Design review of a minibinder against a halobacterial Tat signal domain protein

The binder covered a patch of strands and loops on a Tat (twin-arginine translocation) pathway signal sequence domain-containing protein from Halobacteria. This surface combined phenylalanine and valine side chains with charged and polar ones, including several arginines. All structures here were modelled, and every effect on binding is a prediction drawn from them, not a measurement.

Target sequence: MSLPTRRRFLQAGFLTASVGSSGCLGLFESYPQTGLLLVNWGGEQPRTVVVRVTDTDDETLYHDTLTVPADGRLERENIVDTGPINVSAYVEGNPEFPFDRFFDFAGCRAARPVITVRNGVVTRIGKQDTCRPDEEPHD

Starting binder, 94 residues: MEAIKKYSKKNLEEVKELFPEQKELQEEYEKLQKELIAIALSSKELITKKQGDEAFNKVKEKLKDKYSEEQLDELKGEGYLFLFFLAKWQKENQ

The two are predicted to dock like this:
């Protein structure tokens, strides 16, 4: 049984040209002052994480070495305010196992990547954001 | 070999907890584990992140129409735990 895909039936308005002009002005969309959250999920010891955030030209926008308490969290504010970005992280001592993820927070009012560490390695880079709603297929 | 078998079961159980009732996903993940084990056992060099990523991309391609990027990223995280275990095992058992 395949997953059902339901397409939204969209009728294009014949005044799309004026909406399209507004969409062209969307090239001035801003990026939030993006934060960062690190989580040491269930860890029995502190973990030191090396975090690097780059732009699409692989130029470094943010680079820091952060120690997250055992079973704890660490927050940073305003690490970047441009985008799109790639977030890369690894646990100190294990640089051969980086984890990375791309984000484009264009138009978001708030955003932060969430780096989860388990058993001495980064296992996930997720996000928390407040952005424009999407239309998604239902069912 | 017993350490690999023990850890494989634990790692798969974690995947089953994250994705209950998702039998196809669980089966594809088990295939991934077997592929990574085969790579680790057949090579004198440590298994690399690139090799892990390439193996995981096969799983992702098969599942991408049924699961979101967020779900597949979570699955990849479990794969990284397994990959890291295998590399450590190789260092200890060359």
């Amino acid at each position: 049984m395949s997953l059902p895909t339901r397409r939204r039936f969209l009728q294009a308005g014949f005044l799309t040209a004026s909406v399209g002009s507004s969409g062209c002005l969307g090239l001035f969309e801003s990026y939030p002052q993006t934060g960062l959250l690190l989580v040491n999920w269930g860890g029995e010891q502190p973990r030191t994480v090396v975090v690097r955030v780059t732009d699409t030209d692989d130029e470094t926008l943010y680079h820091d070495t952060l120690t997250v308490p055992a079973d704890g969290r660490l927050e940073r504010e305003n690490i970047v305010d441009t985008g799109p970005i790639n977030v890369s992280a690894y646990v100190e001592g294990n640089p051969e196992f980086p984890f990375d993820r791309f984000f484009d927070f264009a138009g978001c009012r708030a955003a932060r990547p969430v780096i989860t560490v388990r058993n001495g390695v980064v296992t996930r880079i997720g996000k928390q954001d407040t952005c424009r709603p999407d239309e998604e297929p239902h069912d | 070999m017993e350490a690999i078998k023990k850890y494989s079961k634990k790692n798969l159980e974690e995947v089953k907890e994250l994705f209950p009732e998702q039998k196809e996903l669980q089966e594809e993940y088990e295939k991934l584990q077997k592929e990574l084990i085969a790579i680790a056992l057949s090579s004198k060099e440590l298994i690399t992140k690139k090799q892990g990523d390439e193996a995981f991309n096969k799983v992702k391609e098969k599942l991408k129409d049924k699961y979101s990027e967020e779900q597949l990223d979570e699955l990849k995280g479990e794969g990284y735990l397994f990959l890291f275990f295998l590399a450590k095992w190789q260092k200890e058992n060359q």

The starting binder made most of its contacts through helix 4. Its Y80 lay against target F99, L81 against R118, N119 and T123, and F84 against N94, F97 and V121, while L83 and A87 also met F97. Salt bridges joined binder E70 to target R101 and R124, D73 to R101, E14 and E78 to R118, and K91 to E96. From helix 3, binder K49 touched target P98. Each variant was built on the current lead, initially this design, and compared with it.

Introducing K49->I into the binder left its predicted affinity about the same. The lysine had rested on target P98, whereas the isoleucine lay against F97, and binder K91 lost its salt bridge with target E96. The new hydrophobic contact brought no evident net benefit, and the substitution was not kept.

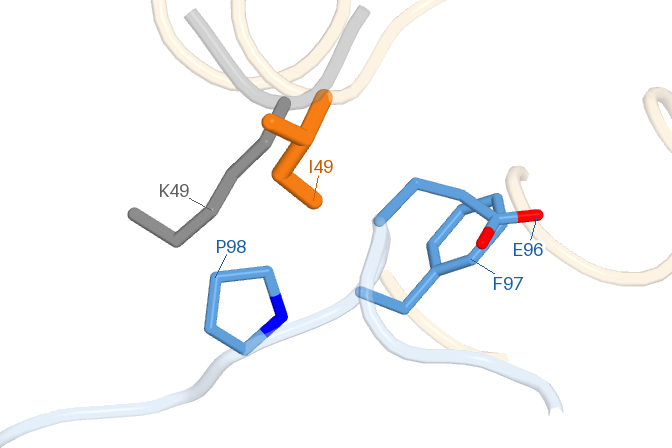
K49->I near target E96, F97 and P98, with the old side chain in gray, the new one in orange and target residues in blue. Only one of the repeated predictions is pictured each time, with dashes for its possible hydrogen bonds; the description keeps to bonds found in a majority of the models.

Under Y80->M/F82->L/F84->Y, interaction with the target was predicted to be favoured. The flexible M80 reached target F97 as well as F99. Y84 kept the phenylalanine's contacts, added target G120 and formed a hydrogen bond to N94, as its hydroxyl allows. Position 82 had no steady target contact before or after, while binder K49 gained a hydrogen bond to the backbone of target P98. No single substitution could be credited, and all three entered the current lead.

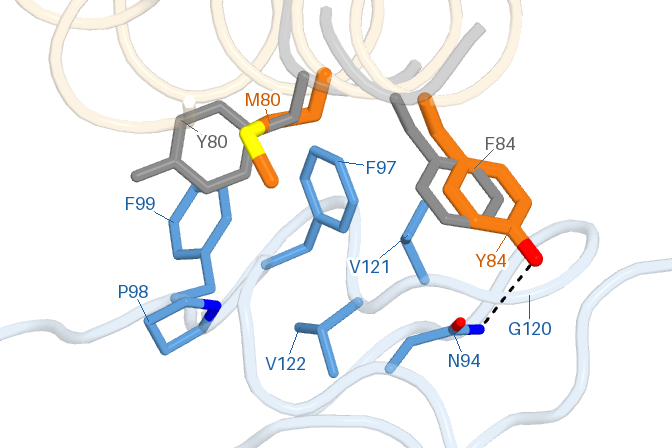
F84->Y and Y80->M beside target N94, F97, F99, G120 and V121.

With K76->I/M80->A/L81->K, modelled affinity fell sharply. The variant could not be placed reliably on the target, so its contacts were unknown. In the lead, K76 had touched target F99, M80 had covered F97 and F99, and L81 had met R118, N119 and T123. Shrinking the methionine and putting a positive charge near R118 were both plausible liabilities. The set was discarded.

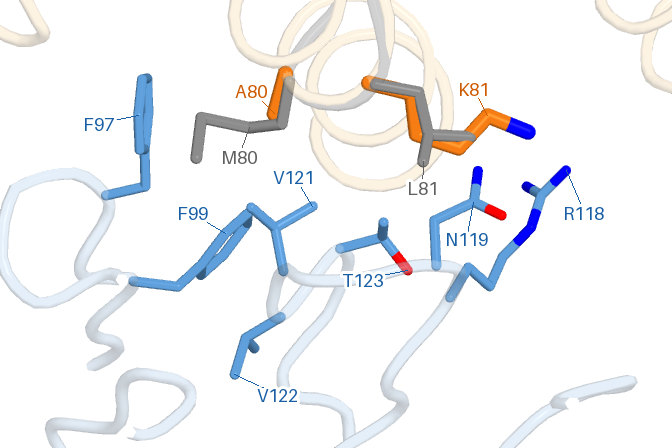
L81->K and M80->A near target F97, F99, R118 and T123, with the variant laid onto the earlier design's pose.

Following K49->Y/L83->W, the complex was predicted to be much less stable. Y49 still touched target F97 and P98 but lacked the lysine's hydrogen bond to the P98 backbone. W83 met F97, as the leucine had. The missing bond or the bulk of two rings around F97 may have been responsible, and neither substitution was retained.

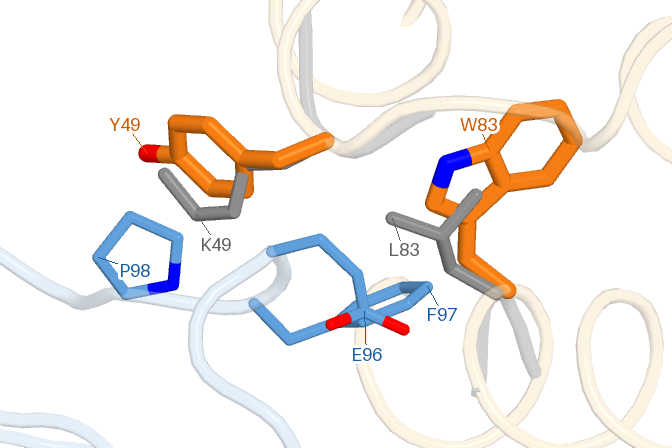
K49->Y and L83->W near target E96, F97 and P98, with the old binder laid onto the new pose.

Introducing K76->E increased the binder's computed affinity. The glutamate preserved this helix 4 position's contact with target F99 and added a salt bridge to R101. Replacing a positive charge with a negative one beside an arginine probably explained the gain, and E76 joined the current lead.

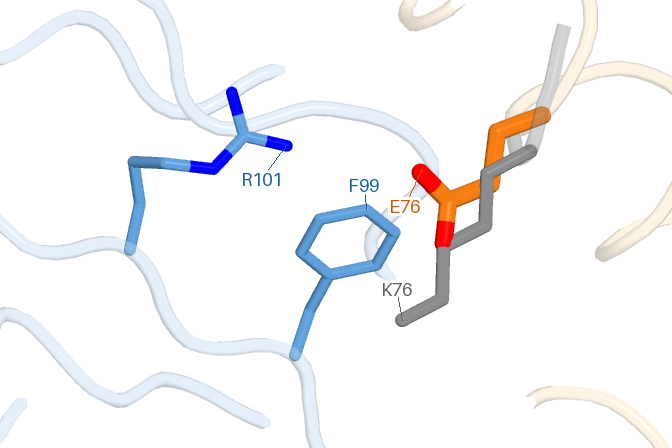
K76->E beside target F99 and R101.

Under the G52->F variant, predicted binding was favoured. Neither residue at this helix 3 position made steady contact with the target. Elsewhere, binder E70 gained a salt bridge with target R124 and Y84 reached N119, while M80 lost F97 and L81 lost N119. These exchanges did not clearly explain the gain, which may have come from packing within the binder. F52 was carried forward.

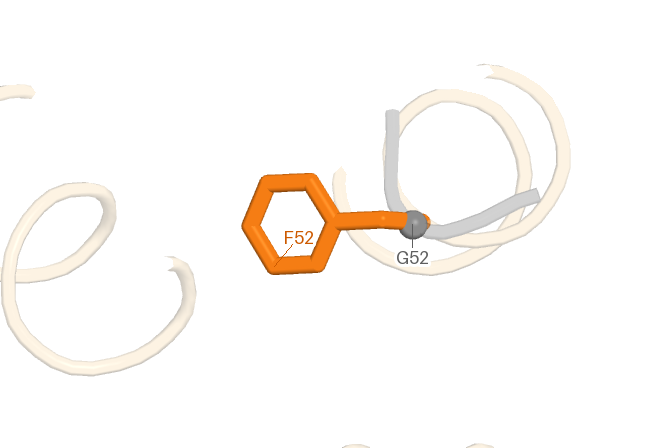
G52->F, with the old binder laid onto the new pose and no target residue close enough to be drawn.

With L81->E, the predicted affinity fell. The leucine had lain against target R118 and T123. The glutamate stayed against R118, forming a salt bridge with it and a hydrogen bond to N119, but lost T123. Nonpolar packing seemed to be worth more here than polar bonds, which must repay the cost of stripping water from a charge. L81 stayed.

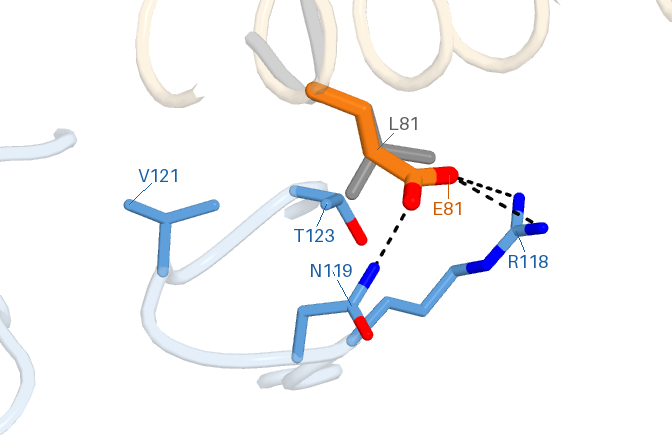
L81->E near target R118, N119, V121 and T123.

Following E17->N/K49->L/E78->F, the modelled complex was far less stable. Position 17 in helix 1 had no steady target contact in either form. L49 still touched target P98 but lost the backbone hydrogen bond, and F78 only grazed R118, where the glutamate had formed a salt bridge. The binder also shifted, with L81 gaining target N119 and M80 losing T123. Either lost polar bond could have contributed, and the variant was dropped.

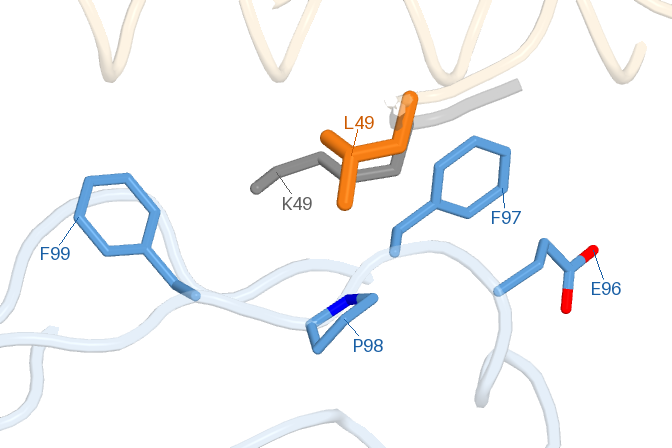
K49->L near target E96, F97, P98 and F99.

Introducing Y84->L decreased the expected affinity. Leucine retained target F97, G120 and V121 but no longer reached N119, and binder M80 lost target T123. A shorter, branched side chain probably covered this site less well than a flat ring, so the lead kept its tyrosine.

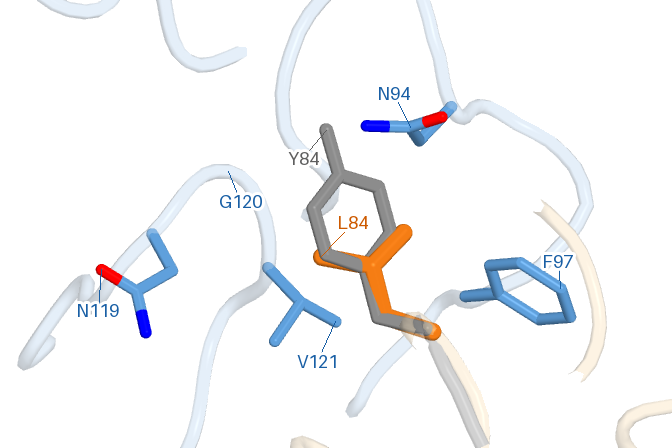
Y84->L among target N94, F97, N119, G120 and V121.

Under M80->G, the interaction was predicted to be strongly disfavoured. Methionine had packed against target F99 and T123, whereas glycine made no steady contact. Binder Y84 also lost target G120, although L81 gained N119. Removing the side chain likely left a gap in the interface and may have loosened helix 4. The substitution was rejected.

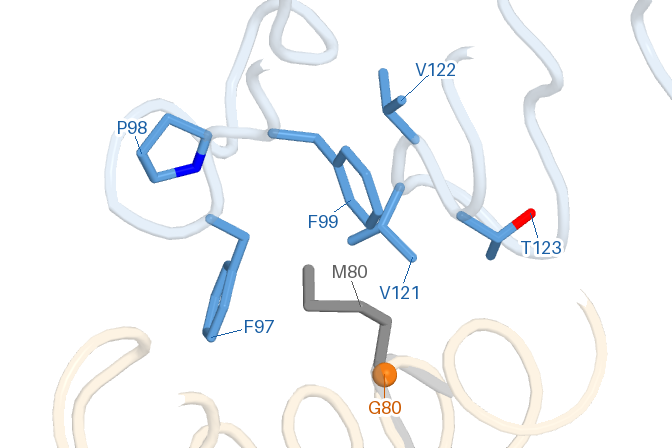
M80->G near target F97, F99, V121 and T123.

With L83->Y, computed affinity declined. Both side chains touched target F97, but binder Y84 next door lost target N119. Together with the earlier variant containing tryptophan, this suggested that a large ring fitted poorly at position 83. The leucine remained.

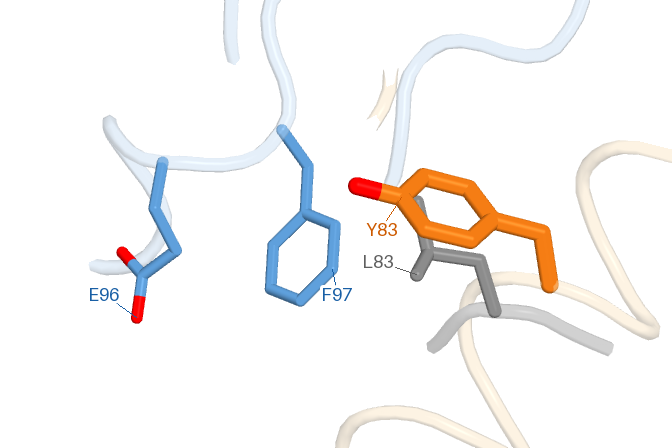
L83->Y beside target E96 and F97.

Following E70->A/D73->Y, the predicted stability of the complex dropped steeply. A70 made no steady contact, and the salt bridges from binder E70 to target R124 and from D73 to R101 were gone. Y73 spread across target F99, R101, R124 and I125 and hydrogen-bonded to the I125 backbone. That broader contact apparently could not replace the charge pairing, though the two substitutions were not separated. Neither was kept.

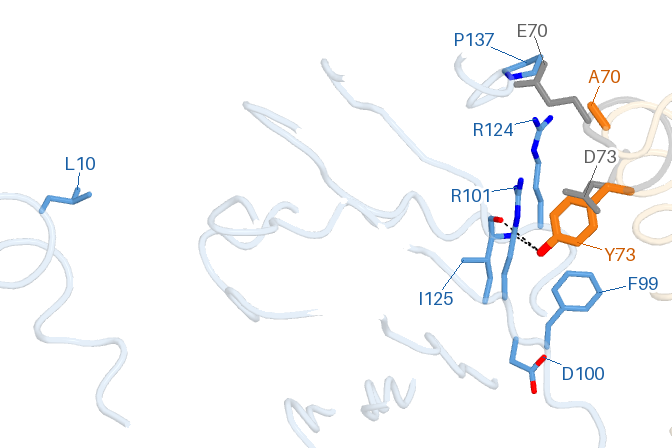
D73->Y and E70->A near target F99, R101, R124 and I125.

Introducing Y84->R lowered the modelled affinity. Arginine kept target F97 and V121 but gave up N119 and G120. A flexible, charged side chain was probably a poorer partner than a ring for these nonpolar neighbours, and the current lead was unchanged.

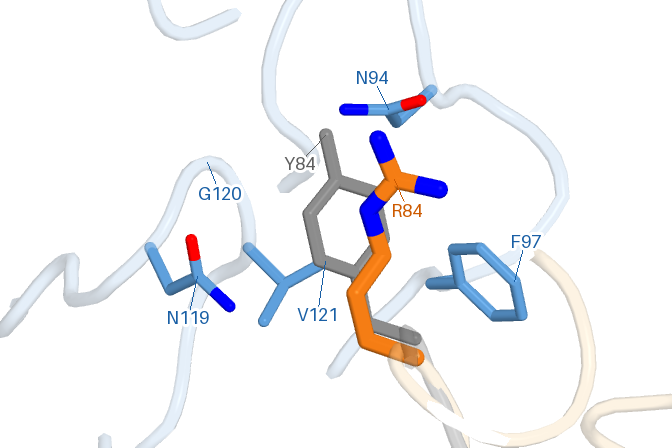
Y84->R among target N94, F97, N119, G120 and V121.

Under L83->T/Y84->F, predicted binding was essentially unaffected. The smaller T83 made only marginal contact with target F97. F84 held F97, G120 and V121 and touched N94 instead of N119, while binder M80 traded target T123 for F97. Unless the two effects cancelled, the ring at 84 mattered more than its hydroxyl, and position 83 tolerated a smaller residue. The pair was not adopted.

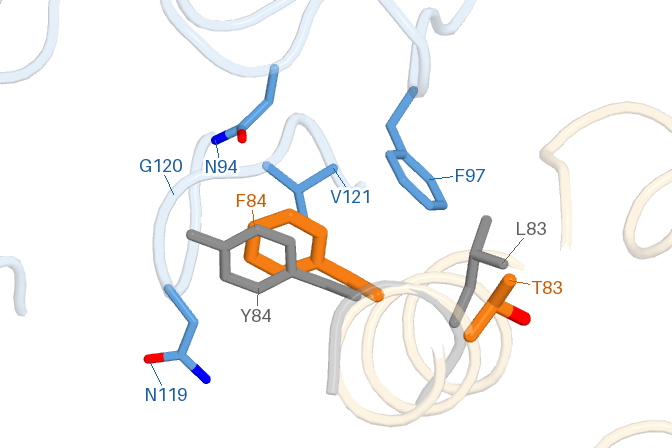
Y84->F and L83->T near target N94, F97, N119, G120 and V121.

With E17->N/M80->I, the predicted affinity rose. N17, like the glutamate, had no steady target contact. I80 met target F99 and T123 just as methionine had, and binder Y84 lost target G120, so the contacts offered no clear explanation. The stiffer isoleucine may have fitted more snugly, but its effect was not isolated. This variant became the current lead.

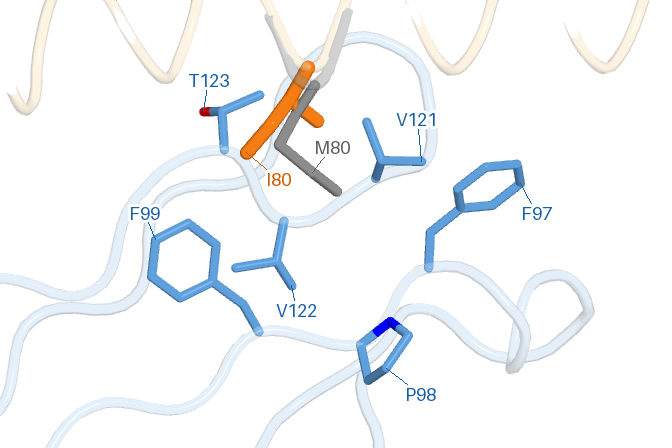
M80->I near target F97, F99, V121 and T123.

Following K49->L/Y84->Q, the complex was computed to be much less stable, and no dependable binding arrangement emerged. In the lead, K49 had touched target P98 and hydrogen-bonded to its backbone, while Y84 had hydrogen-bonded to N94 and packed against N94, F97, N119 and V121. Losing the ring was a plausible cause, as with leucine and arginine at 84, but L49 may have contributed. Both substitutions were discarded.

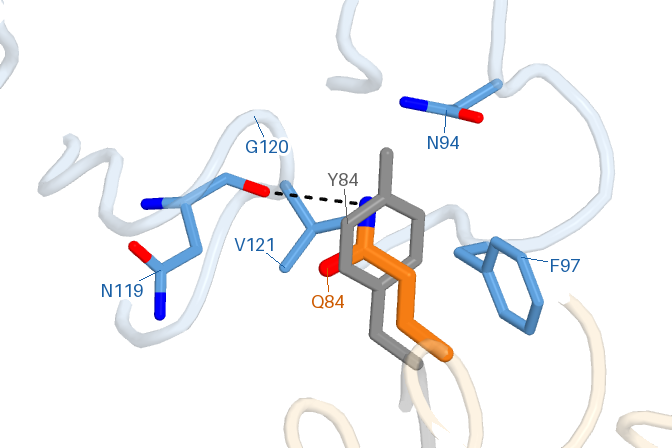
Y84->Q near target N94, F97, N119, G120 and V121.

Introducing E76->A reduced the predicted affinity. The glutamate had rested on target F99, while alanine made no steady contact, and binder D73 lost its packing against target R124. E76 had no steady salt bridge in this lead, so its value probably lay in its reach to F99 and its negative charge near the arginines. It was retained.

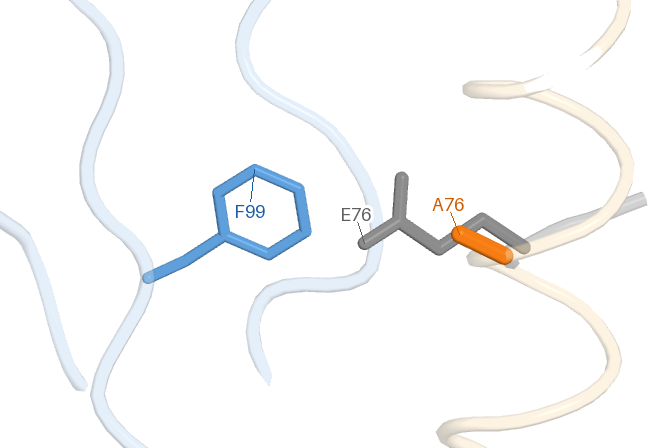
E76->A beside target F99.

The best design overall was the lead produced by E17->N/M80->I. It differed from the start by E17->N/G52->F/K76->E/Y80->I/F82->L/F84->Y, was predicted to bind far better, and had a confidently modelled interface.

Final binder: MEAIKKYSKKNLEEVKNLFPEQKELQEEYEKLQKELIAIALSSKELITKKQFDEAFNKVKEKLKDKYSEEQLDELEGEGILLLYFLAKWQKENQ

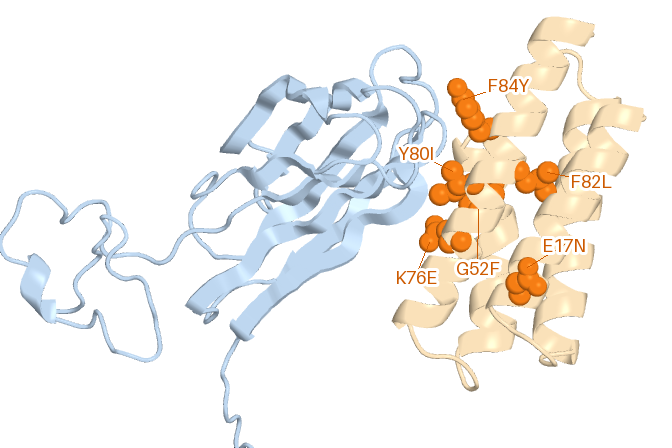
The whole final complex, with the target in pale blue, the binder in pale orange and the side chains that differ from the start as orange spheres.

The predictions favoured a helix 4 face with a hydrophobic centre and acidic residues alongside. Binder position 80 was best served by a substantial nonpolar side chain, isoleucine or methionine, against target F99 and T123. Position 81 preferred leucine to glutamate against R118 and T123. Position 84 needed an aromatic ring over F97 and V121, with tyrosine also able to hydrogen-bond to N94. L83 and A87 completed the cover on F97.

Around that centre, the final model paired binder E69 and D73 with target R101, E78 with R118 and K91 with E96. Glutamate beside target F99 was preferred to lysine or alanine at 76. K49 hydrogen-bonded to the target P98 backbone, although isoleucine had been tolerated there in the starting design, and F52 helped without steady target contact. The predictions argued against glycine at 80, a charge at 81, a large ring at 83 and a non-aromatic residue at 84. On the weaker evidence of combined substitutions, they also argued against giving up the acids that faced the target's arginines.